Researcher: The target is a YolD-like protein from Lacticaseibacillus, possibly just one domain of it.

Target sequence: MDMQKSTLSRVEETIRSSYRQIFAIDEPAVEMPQNQVNLFAERALQQHMMVGVTFRNQEHSVVGRFTHQLNASTYLLHDQAKNLDQLVPLAQCTFIQRLD

Starting minibinder: MEMYKEMEERIKAALEKAKKKKFKSQEDIAVYILQEILDIIKEVAKEHGLSEEEAKEFVDNAQIEYDTTSPNGLDFSVELPGKDEQRFELILN

Modelled complex:
């Protein structure tokens, strides 16, 4: 049964979804395990995804596309809003989500 | 003499070395330099007493950016923990 809603069925979906659209409430911080971050970053690079990346101790996400893997643990992300490439050390990432 | 000064000097040397190499594109030069910057920061940190794990954490807390708007130049911003931002520029012809 691959209909398991593991991460999507967390507290966020059940409790907060009913108010999200009404009050424009910021998404609660959700942390992915490091191995999930690593796997997703690899897929996002390969599939040219637009992603939102959240870092430890930051309230805001960086939005863009990964363009290169610089080494085993660090990616280069192109921020479309700023025309700027930013290093993304995956150990500092707490969440990555696809936006396109 | 101190760790930050040595990092700065080695990064500048890496930029000068990159001028002598042949690359297929400006993007390839930028990737090469970014990889060198990461290696230099980690190496120098270890030479100054940080363990492998401490040096990696130091590198992971650096803010490193590359400005993509300059078609004839490479402009890098490096902000290390405990130090103000430094900018490094390589002019391409």

How does the binder sit?

Modeller: All structures and binding effects here are computed; no binder has been made or tested. The binder's first strand pairs with a target strand, Ile64 to target Leu87, Tyr66 to Asp85 and Thr68 to Asn83. Its second helix lays Glu27, Val31, Leu34, Gln35 and Leu38 across target His68, Leu70, Thr74, Leu76 and Leu87. From its third helix, Glu57 forms a salt bridge with target Arg56.

Researcher: Does p.Leu38Val loosen the binder's hold?

Modeller: Yes, the predicted hold is weaker. Leucine rests against target Leu70, Thr74 and Leu87, while valine only grazes Leu87. It is probably too short to fill this largely hydrophobic patch.

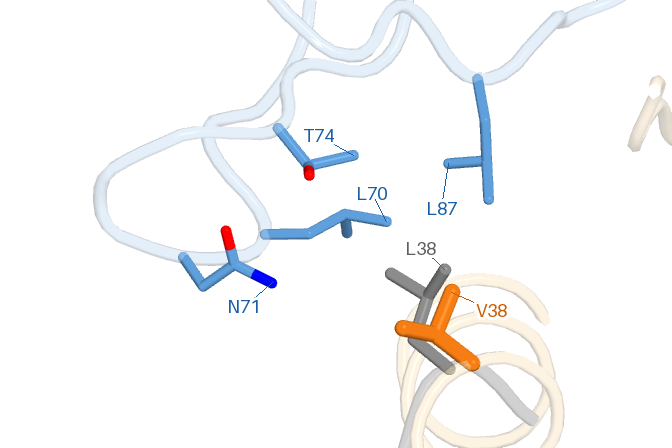
The p.Leu38Val site by target Leu70, Asn71, Thr74 and Leu87, with the old side chain gray, the new orange and the target blue. Throughout, dashed lines are the polar contacts of just the one model drawn; the discussion ignores those that don't recur across predictions.

Researcher: Is p.Leu38Val/p.Glu57Met a gain or a loss?

Modeller: A large predicted loss. Valine again falls short, and uncharged methionine gives up the salt bridge to target Arg56 without finding another partner. Binder Leu34 and Asp60 also leave target Leu87 and Gln92. Since this fares worse than valine alone, Glu57 seems useful in this parent.

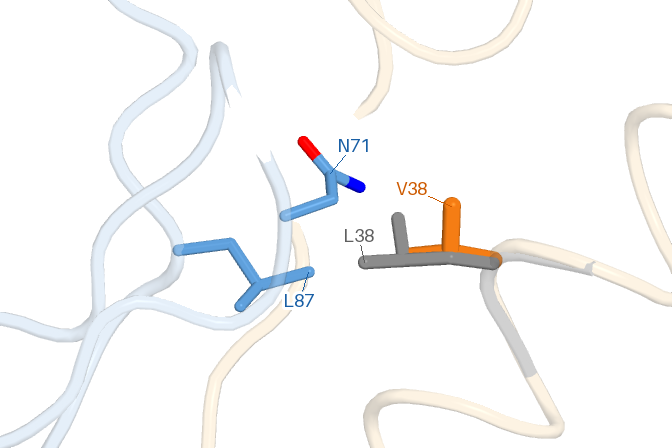
The p.Leu38Val site by target Asn71 and Leu87, with the old binder laid onto the new pose.

Researcher: Could p.Ile64Val/p.Tyr66Trp boost binding?

Modeller: No, it is predicted to reduce binding. Both strand positions keep their backbone hydrogen bonds and packing with target Leu87 and Asp85, though binder Thr68 loses target His78. The contacts don't reveal which mutation is responsible.

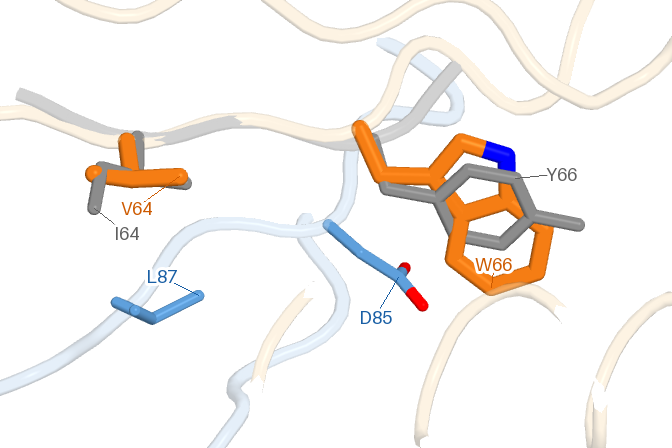
The p.Ile64Val/p.Tyr66Trp sites with target Asp85 and Leu87.

Researcher: Does p.Glu57Gln/p.Asn61Ser/p.Ile64Val weaken the hold?

Modeller: Yes, in the model it does. Neutral glutamine cannot keep the salt bridge to target Arg56, and binder Asp60 slips off target Gln92. Ser61 brushes Gln92 as asparagine does, and Val64 stays paired with target Leu87. The lost charge pair is a plausible cause, but it isn't isolated.

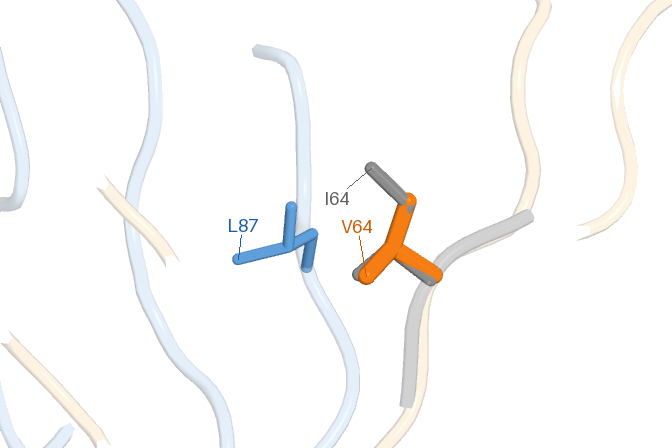
The p.Ile64Val site with target Leu87.

Researcher: Which way does p.Glu27Asp/p.Glu57Phe/p.Thr68Val go?

Modeller: Toward a large predicted loss, with a shifted pose. Asp27 gives up the hydrogen bond to target His68 and sits near the like charge of target Asp85. Phe57 has no steady partner. Val68 loses threonine's hydrogen bonds to target Asn83 and nearly all its packing. Any of these could contribute.

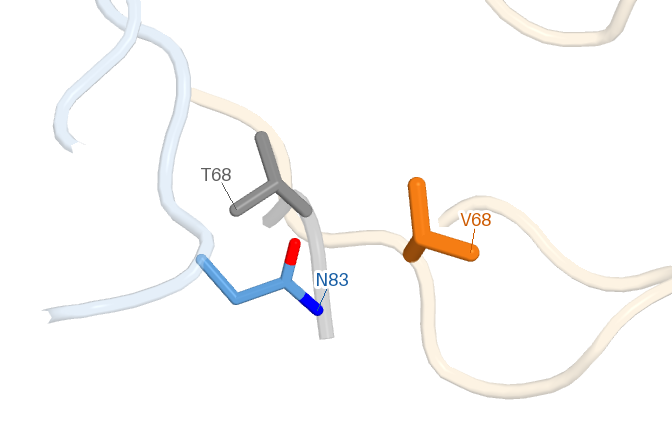
The p.Thr68Val site by target Asn83, with the old binder laid onto the new pose.

Researcher: Could p.Asn61Phe strengthen binding?

Modeller: No, predicted binding falls. Asparagine, in the third helix, only skims target Gln92, whereas the ring lies against both Ser18 and Gln92. More contact need not help, perhaps because these polar neighbours suit a hydrophobic ring poorly.

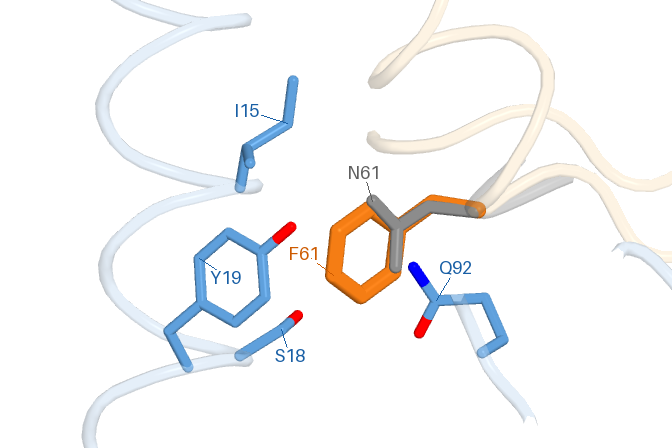
The p.Asn61Phe site by target Ile15, Ser18, Tyr19 and Gln92, with the old binder laid onto the new pose.

Researcher: Does p.Tyr66Val reduce the hold?

Modeller: No, the predicted hold becomes firmer, and this is the new parent. Valine keeps the backbone pairing and packing with target Asp85. Binder Glu65 gains a salt bridge to target Lys82 and Val31 reaches target Leu70, although Leu38 and Thr68 shed some contacts. Valine favors strands, and its compact shape may let the surfaces settle together.

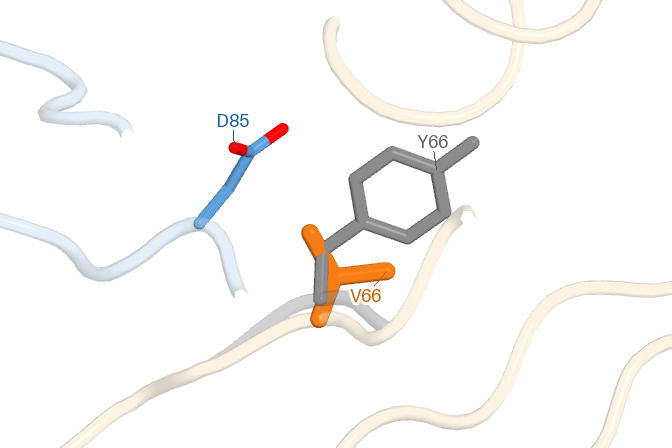
The p.Tyr66Val site with target Asp85.

Researcher: Is p.Asp67Arg a gain or a loss?

Modeller: Seemingly a wash in the prediction, so the parent stays. Either side chain at this strand position leans on target Leu84. The pose shifts and binder Glu65 loses its bridge to target Lys82, with no evident net cost.

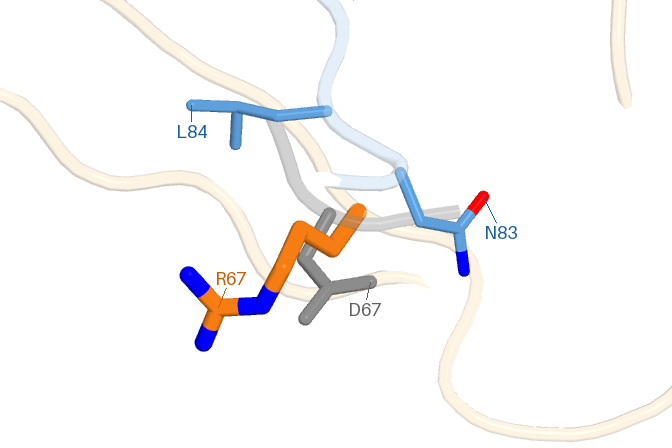
The p.Asp67Arg site with target Asn83 and Leu84.

Researcher: Could p.Ser25Thr/p.Gln63Ile/p.Glu65Lys improve binding?

Modeller: Yes, binding is predicted to improve, and all three carry forward. On the strand, Ile63 packs against target Gln58, which glutamine hardly reaches. Lys65 forgoes the bridge to target Lys82 but lies along Leu84 as well as Gln86. Binder Thr68 regains hydrogen bonding to target Asn83, while position 25, in a loop, stays without a steady partner. Better strand packing may outweigh binder Glu27 now nearing target Asp85, but the credit cannot be divided.

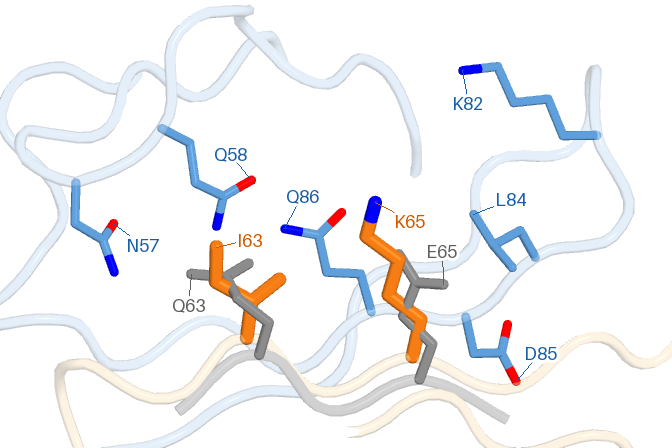
The p.Gln63Ile/p.Glu65Lys sites with target Asn57, Gln58, Lys82, Leu84, Asp85 and Gln86.

Researcher: Does p.Asp67Arg/p.Ser77Phe loosen the hold?

Modeller: No, the modelled hold tightens, making this the parent. The pose shifts, and where aspartate has only glancing contact, Arg67 hydrogen-bonds to the backbone of target Lys82 and Asn83 and rests on Leu84. Binder Thr68 rearranges its bonding to Asn83, and Glu27 moves clear of target Asp85. Position 77, on the second strand, has no steady target contact either way. Arginine alone is neutral in the earlier parent, so the gain may depend on its new surroundings or on Phe77.

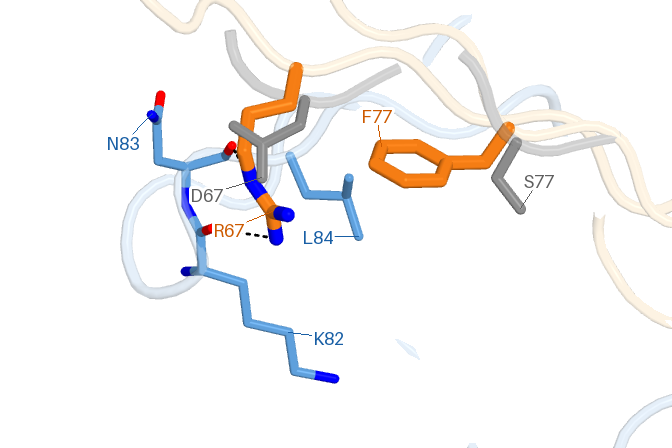
The p.Asp67Arg/p.Ser77Phe sites with target Lys82, Asn83 and Leu84.

Researcher: Is p.Glu27Arg/p.Leu38Glu/p.Ile64Arg a gain or a loss?

Modeller: A predicted loss. Arg27 swaps target His68 for a salt bridge with Asp85, Glu38 swaps packing on target Leu87 for a hydrogen bond to Asn71, and Arg64 keeps the pairing with Leu87. Putting charges where hydrophobic side chains cover that leucine may cost more than the new bonds return.

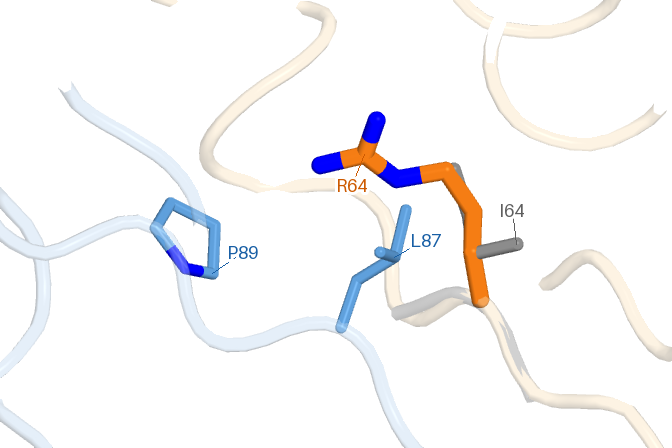
The p.Ile64Arg site with target Leu87 and Pro89.

Researcher: Could p.Glu27Tyr/p.Asn61Leu boost binding?

Modeller: No, predicted binding stays about level, and the parent stands. Tyr27 leaves target His68, hydrogen-bonds to Thr67 and packs against Thr67 and Leu76. Leu61 bonds through its backbone to target Asn57. It looks like an even exchange of contacts.

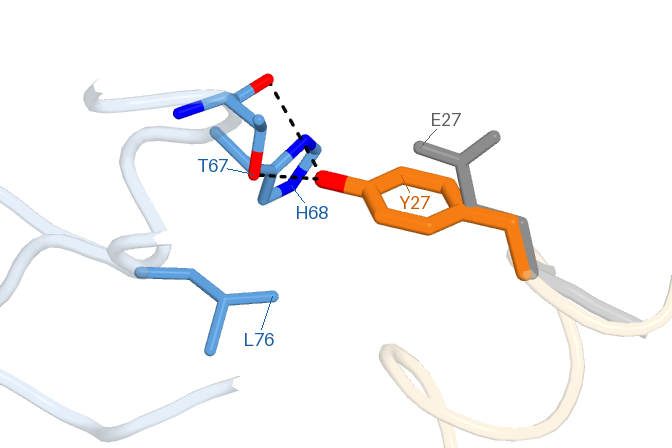
The p.Glu27Tyr site by target Thr67, His68 and Leu76, with the old binder laid onto the new pose.

Researcher: Does p.Gln35Leu/p.Glu57Lys weaken the hold?

Modeller: No, the predicted hold is much the same, and neither mutation is kept. Leu35 cannot make glutamine's hydrogen bond to the backbone of target Leu70, but still packs there, joined by binder Val31 and Leu34. Lys57 has no steady partner. Glu57 already lacks its salt bridge in this parent, so there may be little to lose.

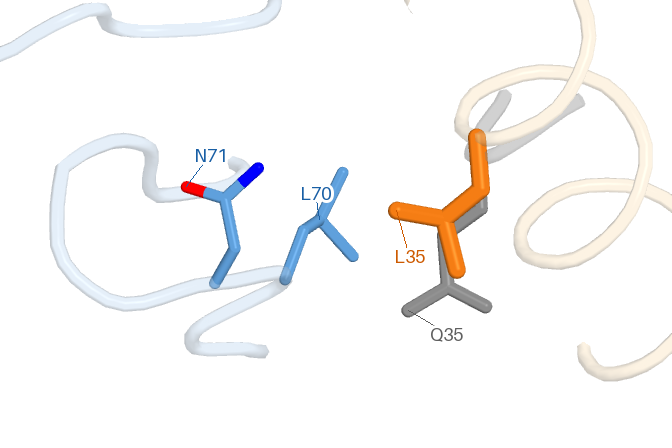
The p.Gln35Leu site with target Leu70 and Asn71.

Researcher: Which way does p.Val66Ile/p.Arg67Pro go?

Modeller: Predicted binding drops sharply. Ile66 stays paired with target Asp85 but stops packing on it, and Pro67 loses arginine's hydrogen bonds to target Lys82 and Asn83. As the pose shifts, binder Leu34, Ile63 and Thr68 lose contacts with target Leu87, Gln58 and Asn83. Proline's rigid ring and missing amide hydrogen suit strands badly, making it the likelier cause, though it isn't isolated.

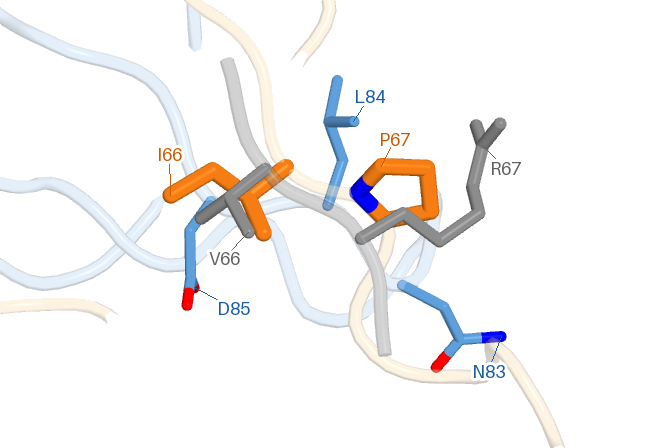
The p.Val66Ile/p.Arg67Pro sites by target Asn83, Leu84 and Asp85, with the old binder laid onto the new pose.

Researcher: Could p.Asn61Gln strengthen binding?

Modeller: No, binding is expected to stay level, so asparagine remains. It only brushes target Asn57 and Gln92. Gln61 hydrogen-bonds to Asn57, but through its backbone, so the longer side chain apparently adds little.

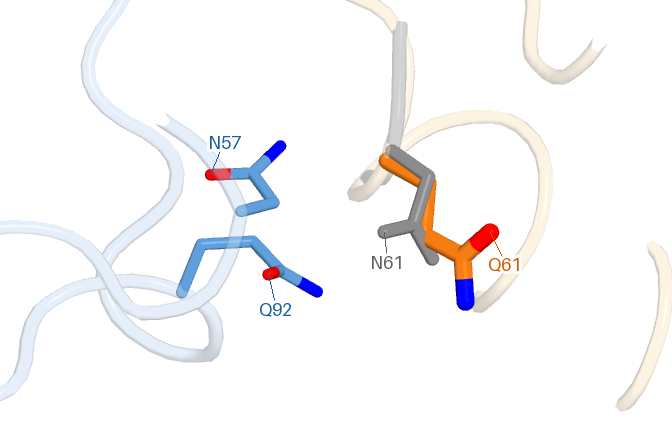
The p.Asn61Gln site with target Asn57 and Gln92.

Researcher: Does p.Asn61Tyr/p.Ile64Ser reduce the hold?

Modeller: Yes, the predicted reduction is large. Tyr61 settles against target Gln92, and binder Ile63 loses target Gln58. Ser64 keeps its pairing and contact with target Leu87 but offers little hydrophobic surface. That and another ring at 61 could both hurt.

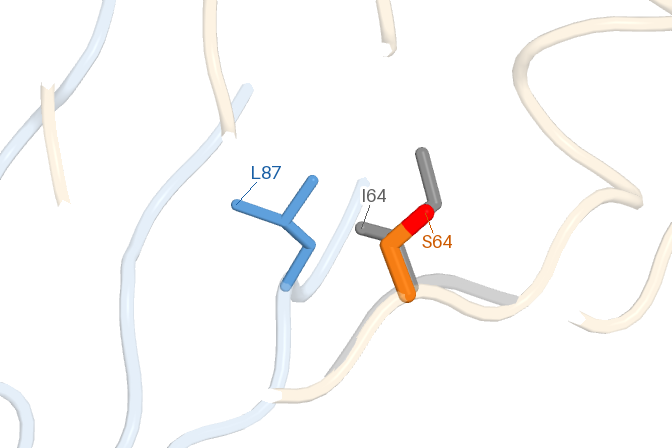
The p.Ile64Ser site with target Leu87.

Researcher: Which design is best overall?

Modeller: The parent carrying p.Ser25Thr/p.Gln63Ile/p.Glu65Lys/p.Tyr66Val/p.Asp67Arg/p.Ser77Phe. It is predicted to bind far better than the start, with a confidently modelled interface.

Final sequence: MEMYKEMEERIKAALEKAKKKKFKTQEDIAVYILQEILDIIKEVAKEHGLSEEEAKEFVDNAIIKVRTTSPNGLDFFVELPGKDEQRFELILN

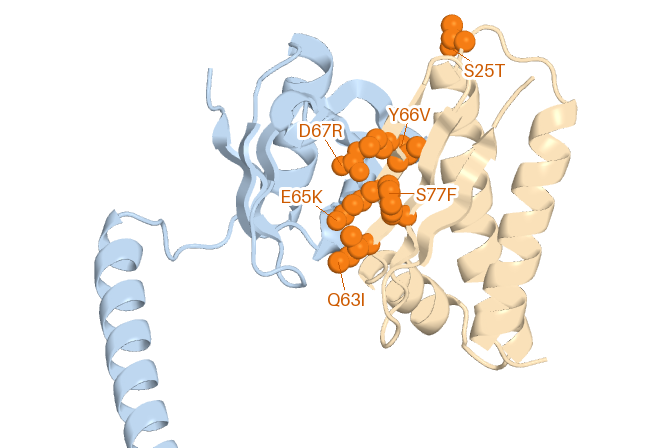
The final complex, with the target pale blue, the binder pale orange and side chains that differ from the start as orange spheres.

Researcher: What does this target want from a binder?

Modeller: The predictions favor a regular strand paired along target Asn83 to Leu87, with hydrophobic Ile64 against Leu87 and compact Val66 against Asp85. Binder Ile63, Lys65 and Arg67 add packing and bonds to the target backbone, though their gains come only in combinations, and Thr68 bonds to target Asn83. On the helix, the models favor Leu34 and Leu38 covering target Leu87, with Glu27 and Val31 at His68 and Gln35 at Leu70; positions 27 and 35 appear to allow alternatives.

They disfavor shortening binder Leu38 to valine and placing an aromatic ring at 61. Less certainly, since other mutations accompany them, they argue against replacing Ile64, a charge at 38, tryptophan at 66, proline at 67 and valine at 68.